A single tryptophan stands out among the glutamates and aliphatic side chains of this site on a bacterial peptidase C39-like domain-containing protein. The binder is a 112-residue nanobody. All structures and binding effects here are predicted by computation, and none has been measured.

Target sequence: MRVWTALFSAILITGCTASTVTVELEPSSEAKVNFEHDADPVPESGDIQEITLPSKAYIDVPFTPQAPDANWDNPYQEACEEAAVIMVDYFLRGASLSPDQANREILQLTNWEEANHYKYDVSLDELAEIIEEYYEYETRISDDVSKESIMHELAKGNPIIVPAAGRDLGNPYFSGQGPWYHMLVITGYNWRHFITNDPGTKRGQEYKYKHRVLLDAIHDWTGVKEEIRTGPKRMLIINR

Starting nanobody: EVQLVESGGGLVQAGGSLRLSCVASGIISSLYDMAWYRQPPGNERDWVATISKYIIIYADSVKGRFTVSRDNAKNTLYLQMNSLEPEDTATYYCWDDDTEIWGQGTLVTVSS

Predicted structure:
């Protein structure tokens, strides 16, 4: 059993404290994405050939907050990375994710990470190692973090895990100022917003960030919380 | 100084076509994140289409009838509007996302 008094001082560091209500915008089951040119190479002349995408896309990724039972003691206080990966794992398996399963999965993964000497804040390179070792999936990390590349991946049906300067997300449902370092899953887009499963709040299911807000907040972990805004912009995709 | 100038609006019969132009100048140095909006009389401004570096997306109400394109050499964004309907009547604006600058608008009136 964790001691609340010890975790009380850590609350200032985490943005995992759940708060209140959210909104949902439901994207229905997605409009089938119609790509005529998603595999085409870039033209040799240096011109970029435009690809028409659907005006919206949505991937039905199961949601869990990082504290599935509203218990924000460690490891749950620091489990945004694990919750993000668990949500994508259950999506890839085609399974539903209950709070009891999410709780068990978070505990199992964090115990494995501790036994394998990972710190609770990890970069995307370290997260890719964890995913490949623990789940035996393949991963891809991309430095091309743009509106276009994100929409293109989402339109292919690929959810995206992104690290972020959590305080730059401006999520009103984070407690306090929010976390210095955060991780969430991008699950869709429309013409104004990216749609996310944000495990930092129980209101994080299908939570919408304006495109610029999310793009600006994306930063990989540097090892020093105050320097998070200097982290490179990266995104991670898990393949079976 | 005026940074975005739309032109090509006018009166057209239903079923007709118009091509709108938006010429960018000044601090708008690329056409890599641009949009068309329209404001019907007495209504709010509605999104029509977005063109970014290599992706175009259209509002459902115009998909298949409207085509966005750009000519980087002329620093011009285009909106080709075909099969126009009376509900397409609006002032059309171009928008540059990087600078958050609107054009002045060009009026399109589609008569039945």

Numbering runs sequentially along each chain, without an antibody scheme. The tryptophan, target W191, lies against nanobody framework residues Y37 and W47. CDR2 pairs its backbone with the target strand I51 to L53 and also reaches E148 on a helix, while nanobody aspartates meet target K147 and R212. Each step makes one mutation in the template, the best design so far.

Problem 1. Consider I57L in CDR2, where the isoleucine rests against target L53, S55 and W191. Does it raise, lower or preserve predicted binding?

Solution. It roughly preserves it, and the template stays. In a shifted pose, leucine keeps target L53 and S55 but trades W191 for M151. A similarly sized aliphatic side chain seems an adequate substitute.

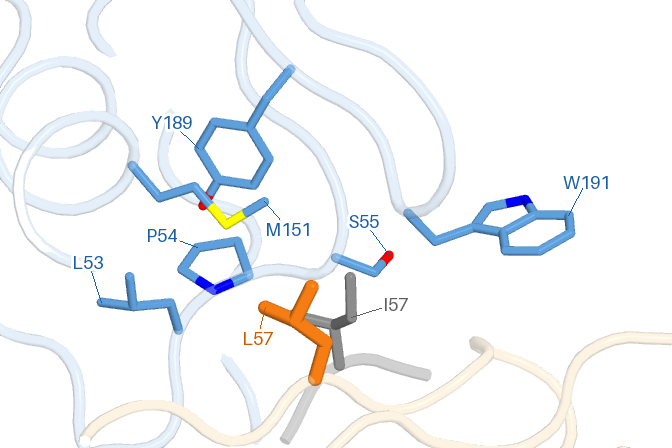
I57L near target L53, S55, M151 and W191, with the old side chain gray, the new one orange and target residues blue. Each close-up shows one of several predicted models, with close polar atoms joined by dashes; only those that persist from model to model count as bonds in the text.

Problem 2. Nanobody I51, in CDR2, lies against target E50. State whether I51F is favourable or unfavourable for modelled binding.

Solution. Favourable, and I51F enters the template. Phenylalanine still touches E50. The pose moves, bringing nanobody Y54 against target I51, while nanobody R70 loses its salt bridge to E50 and K53 its backbone hydrogen bond to E148. The larger ring may seat CDR2 better, though the contacts alone do not explain the gain.

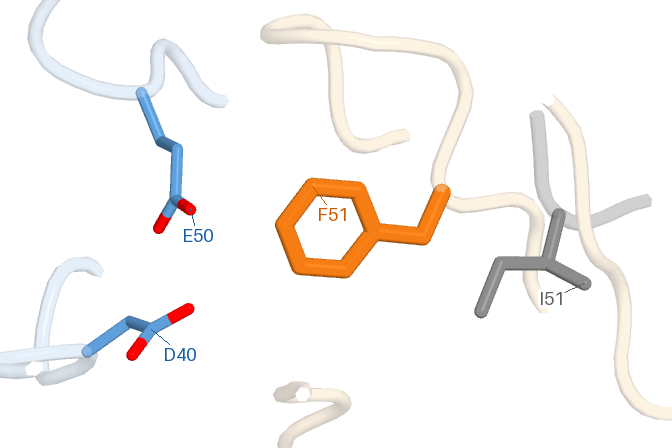
I51F near target D40 and E50.

Problem 3. CDR2 residue Y54 touches target I48, I51 and E148, and forms a backbone hydrogen bond with that I51. Does Y54K weaken predicted binding?

Solution. No, it looks about the same, and the template keeps tyrosine. Lysine retains the I48 contact and the backbone bond, although the pose shifts and nanobody S52 lets go of E148. The backbone pairing may matter more than the ring in this template.

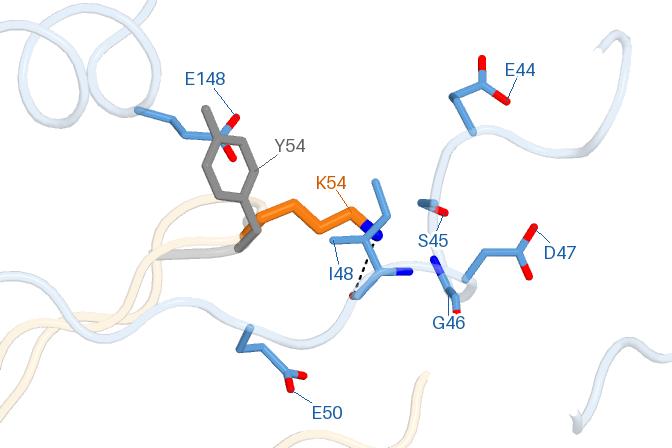
Y54K near target D47, I48, E50 and E148.

Problem 4. Nanobody I57 sits against target L53, S55 and W191. Does I57E help or hurt in the model?

Solution. It hurts badly, and no reliable bound pose emerges. A carboxylate would probably give up water on this largely nonpolar patch with little in return.

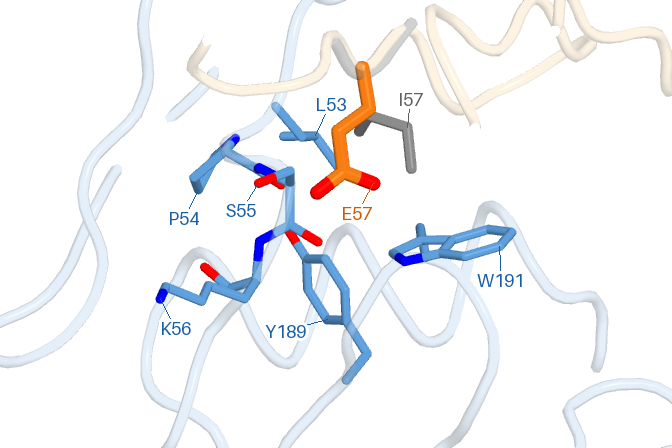
I57E laid onto the template's pose, near target L53, S55 and W191.

Problem 5. CDR2 residue I55 contacts target I51, L53 and E148. Going by the prediction, would I regret ordering I55M?

Solution. Probably, since computed binding falls sharply and the complex cannot be modelled with confidence. Methionine is hydrophobic too, so the likely trouble is shape: it is longer, more flexible and unbranched.

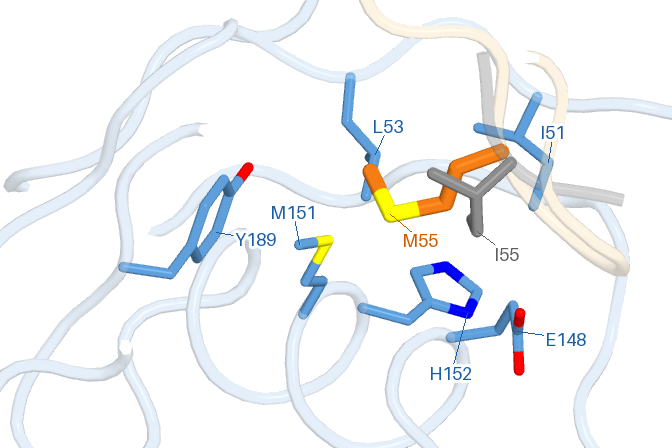
I55M laid onto the template's pose, near target I51, L53 and E148.

Problem 6. K53 in CDR2 leans on target E148. Is the binder with K53N predicted to be weaker or stronger?

Solution. Stronger, and K53N joins I51F in the template. Asparagine hydrogen-bonds to E148. As the pose adjusts, nanobody Y32 also bonds to E148 and Y54 gains a hydrogen bond and packing with target H152, while S52 packs less closely. A short amide apparently suits this glutamate better than a long lysine, despite lysine's opposite charge.

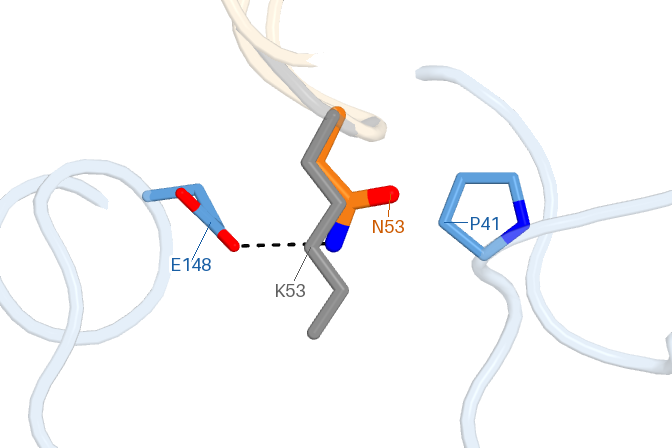
K53N near target P41 and E148, with the old binder laid onto the new pose.

Problem 7. Consider N53L, which replaces the asparagine that touches and hydrogen-bonds to target E148. Does it raise, lower or preserve expected binding?

Solution. It lowers it greatly. Leucine still touches E148 but cannot donate a hydrogen bond. The pose shifts, and the bonds from Y32 to target E148 and Y54 to target H152 vanish too. Since the two side chains are close in size, polarity is probably what counts.

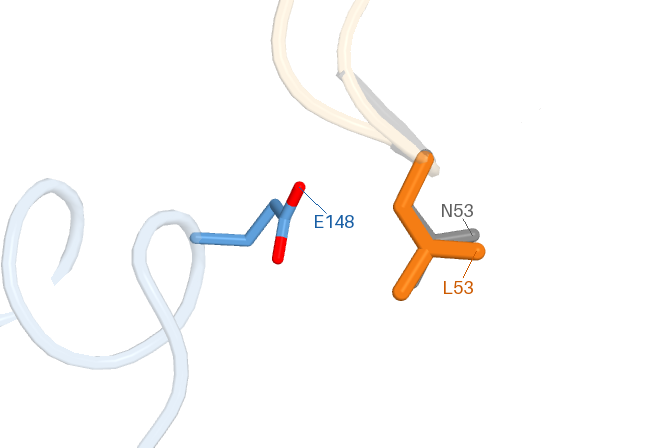
N53L near target E148, with the old binder laid onto the new pose.

Problem 8. CDR2 residue I56 makes backbone hydrogen bonds with target I51 and L53. State whether I56N is favourable or unfavourable for computed binding.

Solution. Strongly unfavourable, with no trustworthy pose. The contacts do not explain this, since asparagine has the same backbone groups. Isoleucine's preference for an extended strand may hold those groups in position.

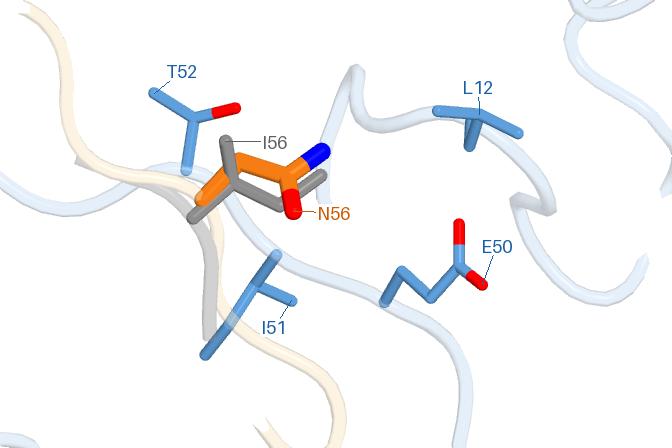
I56N laid onto the template's pose, near target E50, I51 and T52.

Problem 9. Nanobody I57 still meets target L53, S55 and W191. Does I57Y weaken modelled binding?

Solution. Yes, severely, and the binder's placement becomes uncertain. With leucine tolerated and glutamate not, the space seems to suit a medium aliphatic group, and a phenol ring is probably too bulky.

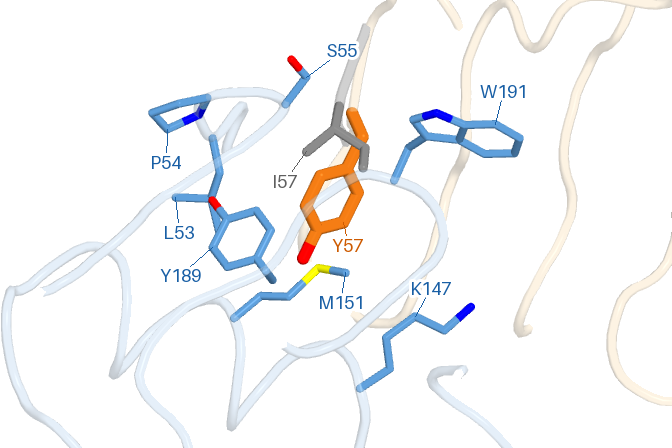
I57Y laid onto the template's pose, near target L53, S55, M151 and W191.

Problem 10. D97 in CDR3 forms salt bridges with target K147 and R212, plus a backbone hydrogen bond to R212. Does D97L help or hurt predicted binding?

Solution. It hurts greatly, leaving no convincing complex. Leucine cannot form either salt bridge, so this basic patch likely needs the negative charge.

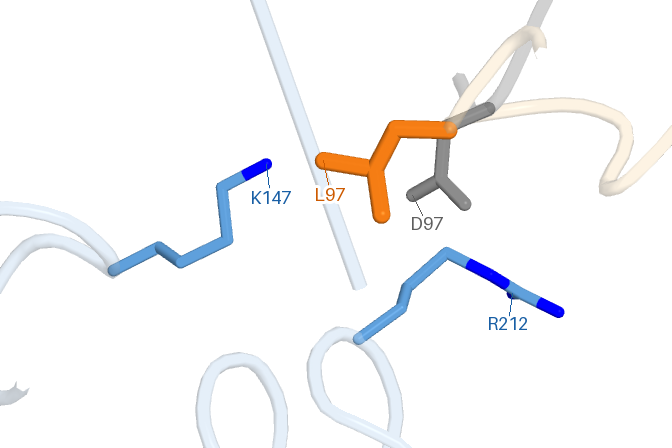
D97L near target K147 and R212.

Problem 11. Nanobody N53 hydrogen-bonds to target E148 and lies against it. On computed binding, is N53W an order I would regret?

Solution. Probably; the prediction is far worse. Tryptophan touches target I48 and E148 but makes no hydrogen bond to the glutamate. In the altered pose, nanobody D33 comes near the like charge of E148, Y32 loses its bond to E148, and D97 loses target K147. As with leucine, nonpolar contact seems a poor replacement for the amide.

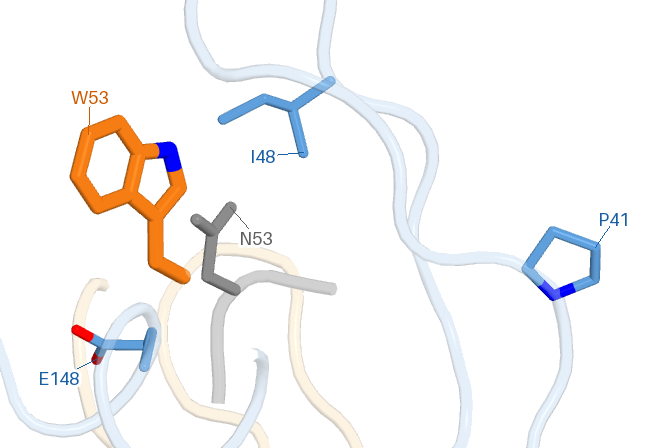
N53W near target P41, I48 and E148.

Problem 12. Nanobody I55 now contacts target L53 and E148. Is the binder with I55Y expected to be weaker or stronger?

Solution. Much weaker, and no dependable pose is found. The ring probably cannot fit between the target's strand and helix.

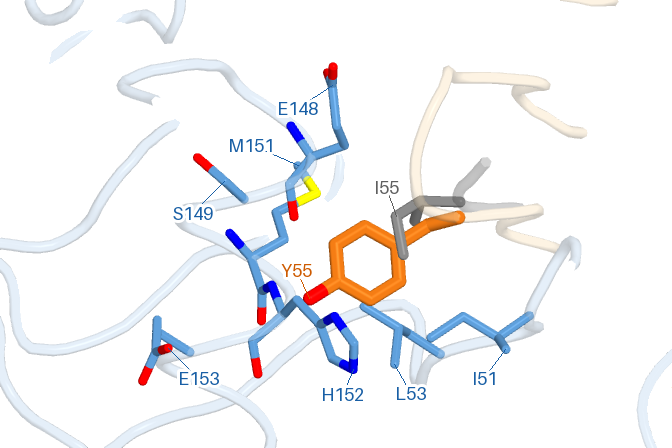
I55Y laid onto the template's pose, near target L53, E148, M151 and H152.

Problem 13. Consider I55L, at the same position against target L53 and E148. Does it raise, lower or preserve modelled binding?

Solution. It lowers it, though less drastically than methionine or tyrosine. Leucine keeps both contacts and adds target M151, but the pose moves and nanobody Y54 loses target H152. Even moving a branch point seems enough to disturb the neighbouring residue.

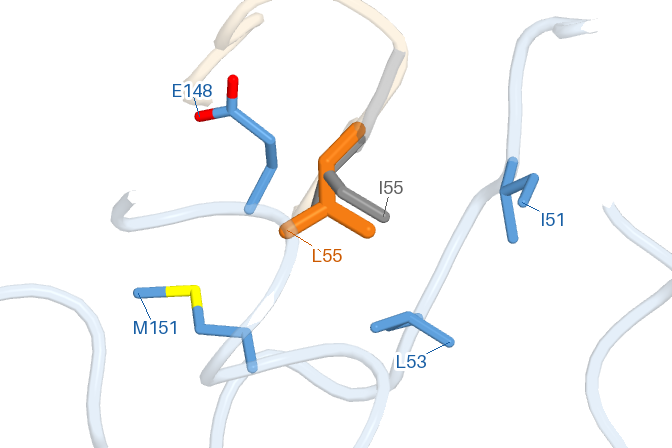
I55L near target L53, E148 and M151, with the old binder laid onto the new pose.

Problem 14. State whether I55F, again replacing the isoleucine beside target L53 and E148, is favourable or unfavourable for predicted binding.

Solution. Very unfavourable, and the model cannot settle on a pose. Phenylalanine lacks tyrosine's hydroxyl yet also fails, which points to bulk and shape as the problem.

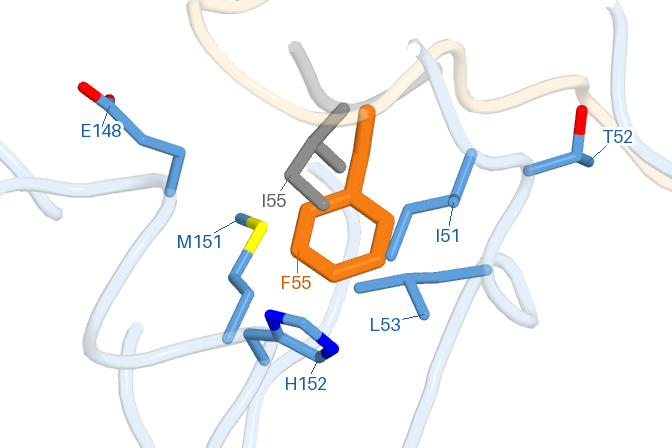
I55F laid onto the template's pose, near target L53, E148, M151 and H152.

Problem 15. Y32 in CDR1 rests on target E148 and hydrogen-bonds to it. Does Y32W weaken computed binding?

Solution. Yes, by a wide margin. The pose shifts and tryptophan only grazes E148. Tyrosine's hydroxyl probably reaches the carboxylate in a way the indole cannot.

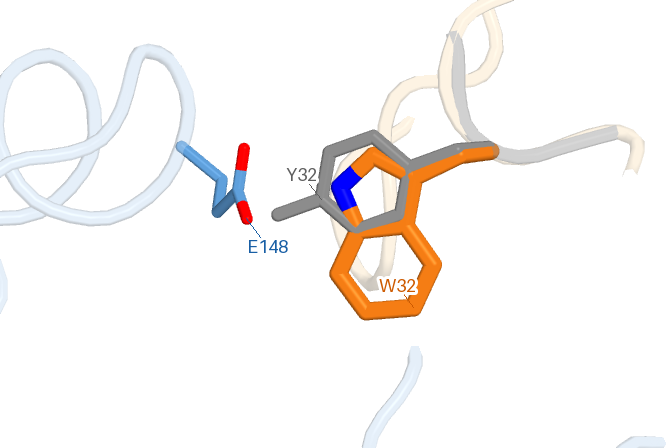
Y32W near target E148, with the old binder laid onto the new pose.

Problem 16. E100 in CDR3 forms a salt bridge with target R212. Does E100K help or hurt expected binding?

Solution. It hurts. Lysine touches R212, putting two positive charges together. The pose changes, D97 loses its salt bridge to target K147 and its backbone bond to R212, and Y54 loses its bond to target H152. Repulsion plausibly unsettles the wider interface.

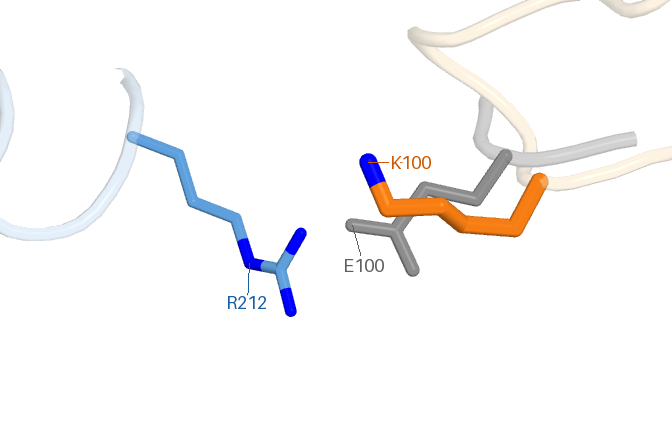
E100K near target R212.

The best design carries I51F and K53N. It has a confidently modelled interface and is predicted to bind far better than the starting nanobody.

Final sequence: EVQLVESGGGLVQAGGSLRLSCVASGIISSLYDMAWYRQPPGNERDWVATFSNYIIIYADSVKGRFTVSRDNAKNTLYLQMNSLEPEDTATYYCWDDDTEIWGQGTLVTVSS

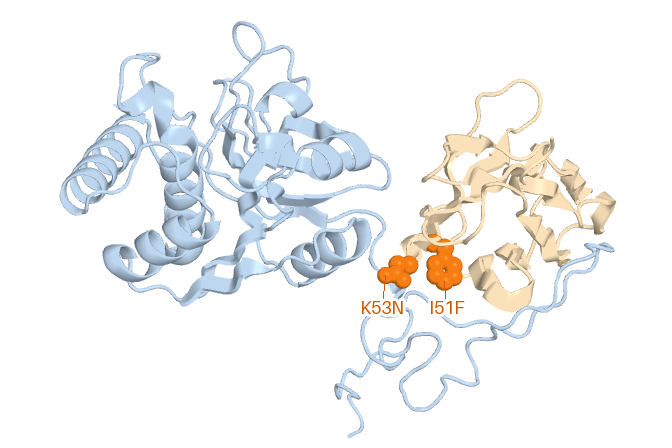
The whole final complex, with the target pale blue, the binder pale orange and the I51F and K53N side chains as orange spheres.

The predictions favour a CDR2 that pairs with the target's I51 to L53 strand and fits closely beside it. They prefer phenylalanine at nanobody position 51, isoleucine at 55 and 56, and isoleucine or leucine at 57, with framework Y37 and W47 against target W191. Target E148 is best met by neutral hydrogen-bond donors: nanobody Y32, S52 and N53. Nanobody Y54 reaches target H152, though its ring appears dispensable before that contact forms. Target K147 and R212 call for acidic partners, supplied by D97 and E100 alongside the untested D33 and D98.

On the nanobody, the predictions argue against rings at 55 or 57, even conservative swaps at 55, asparagine at 56, glutamate at 57, hydrophobic residues at 53, tryptophan at 32, and removing or reversing the negative charges facing target R212.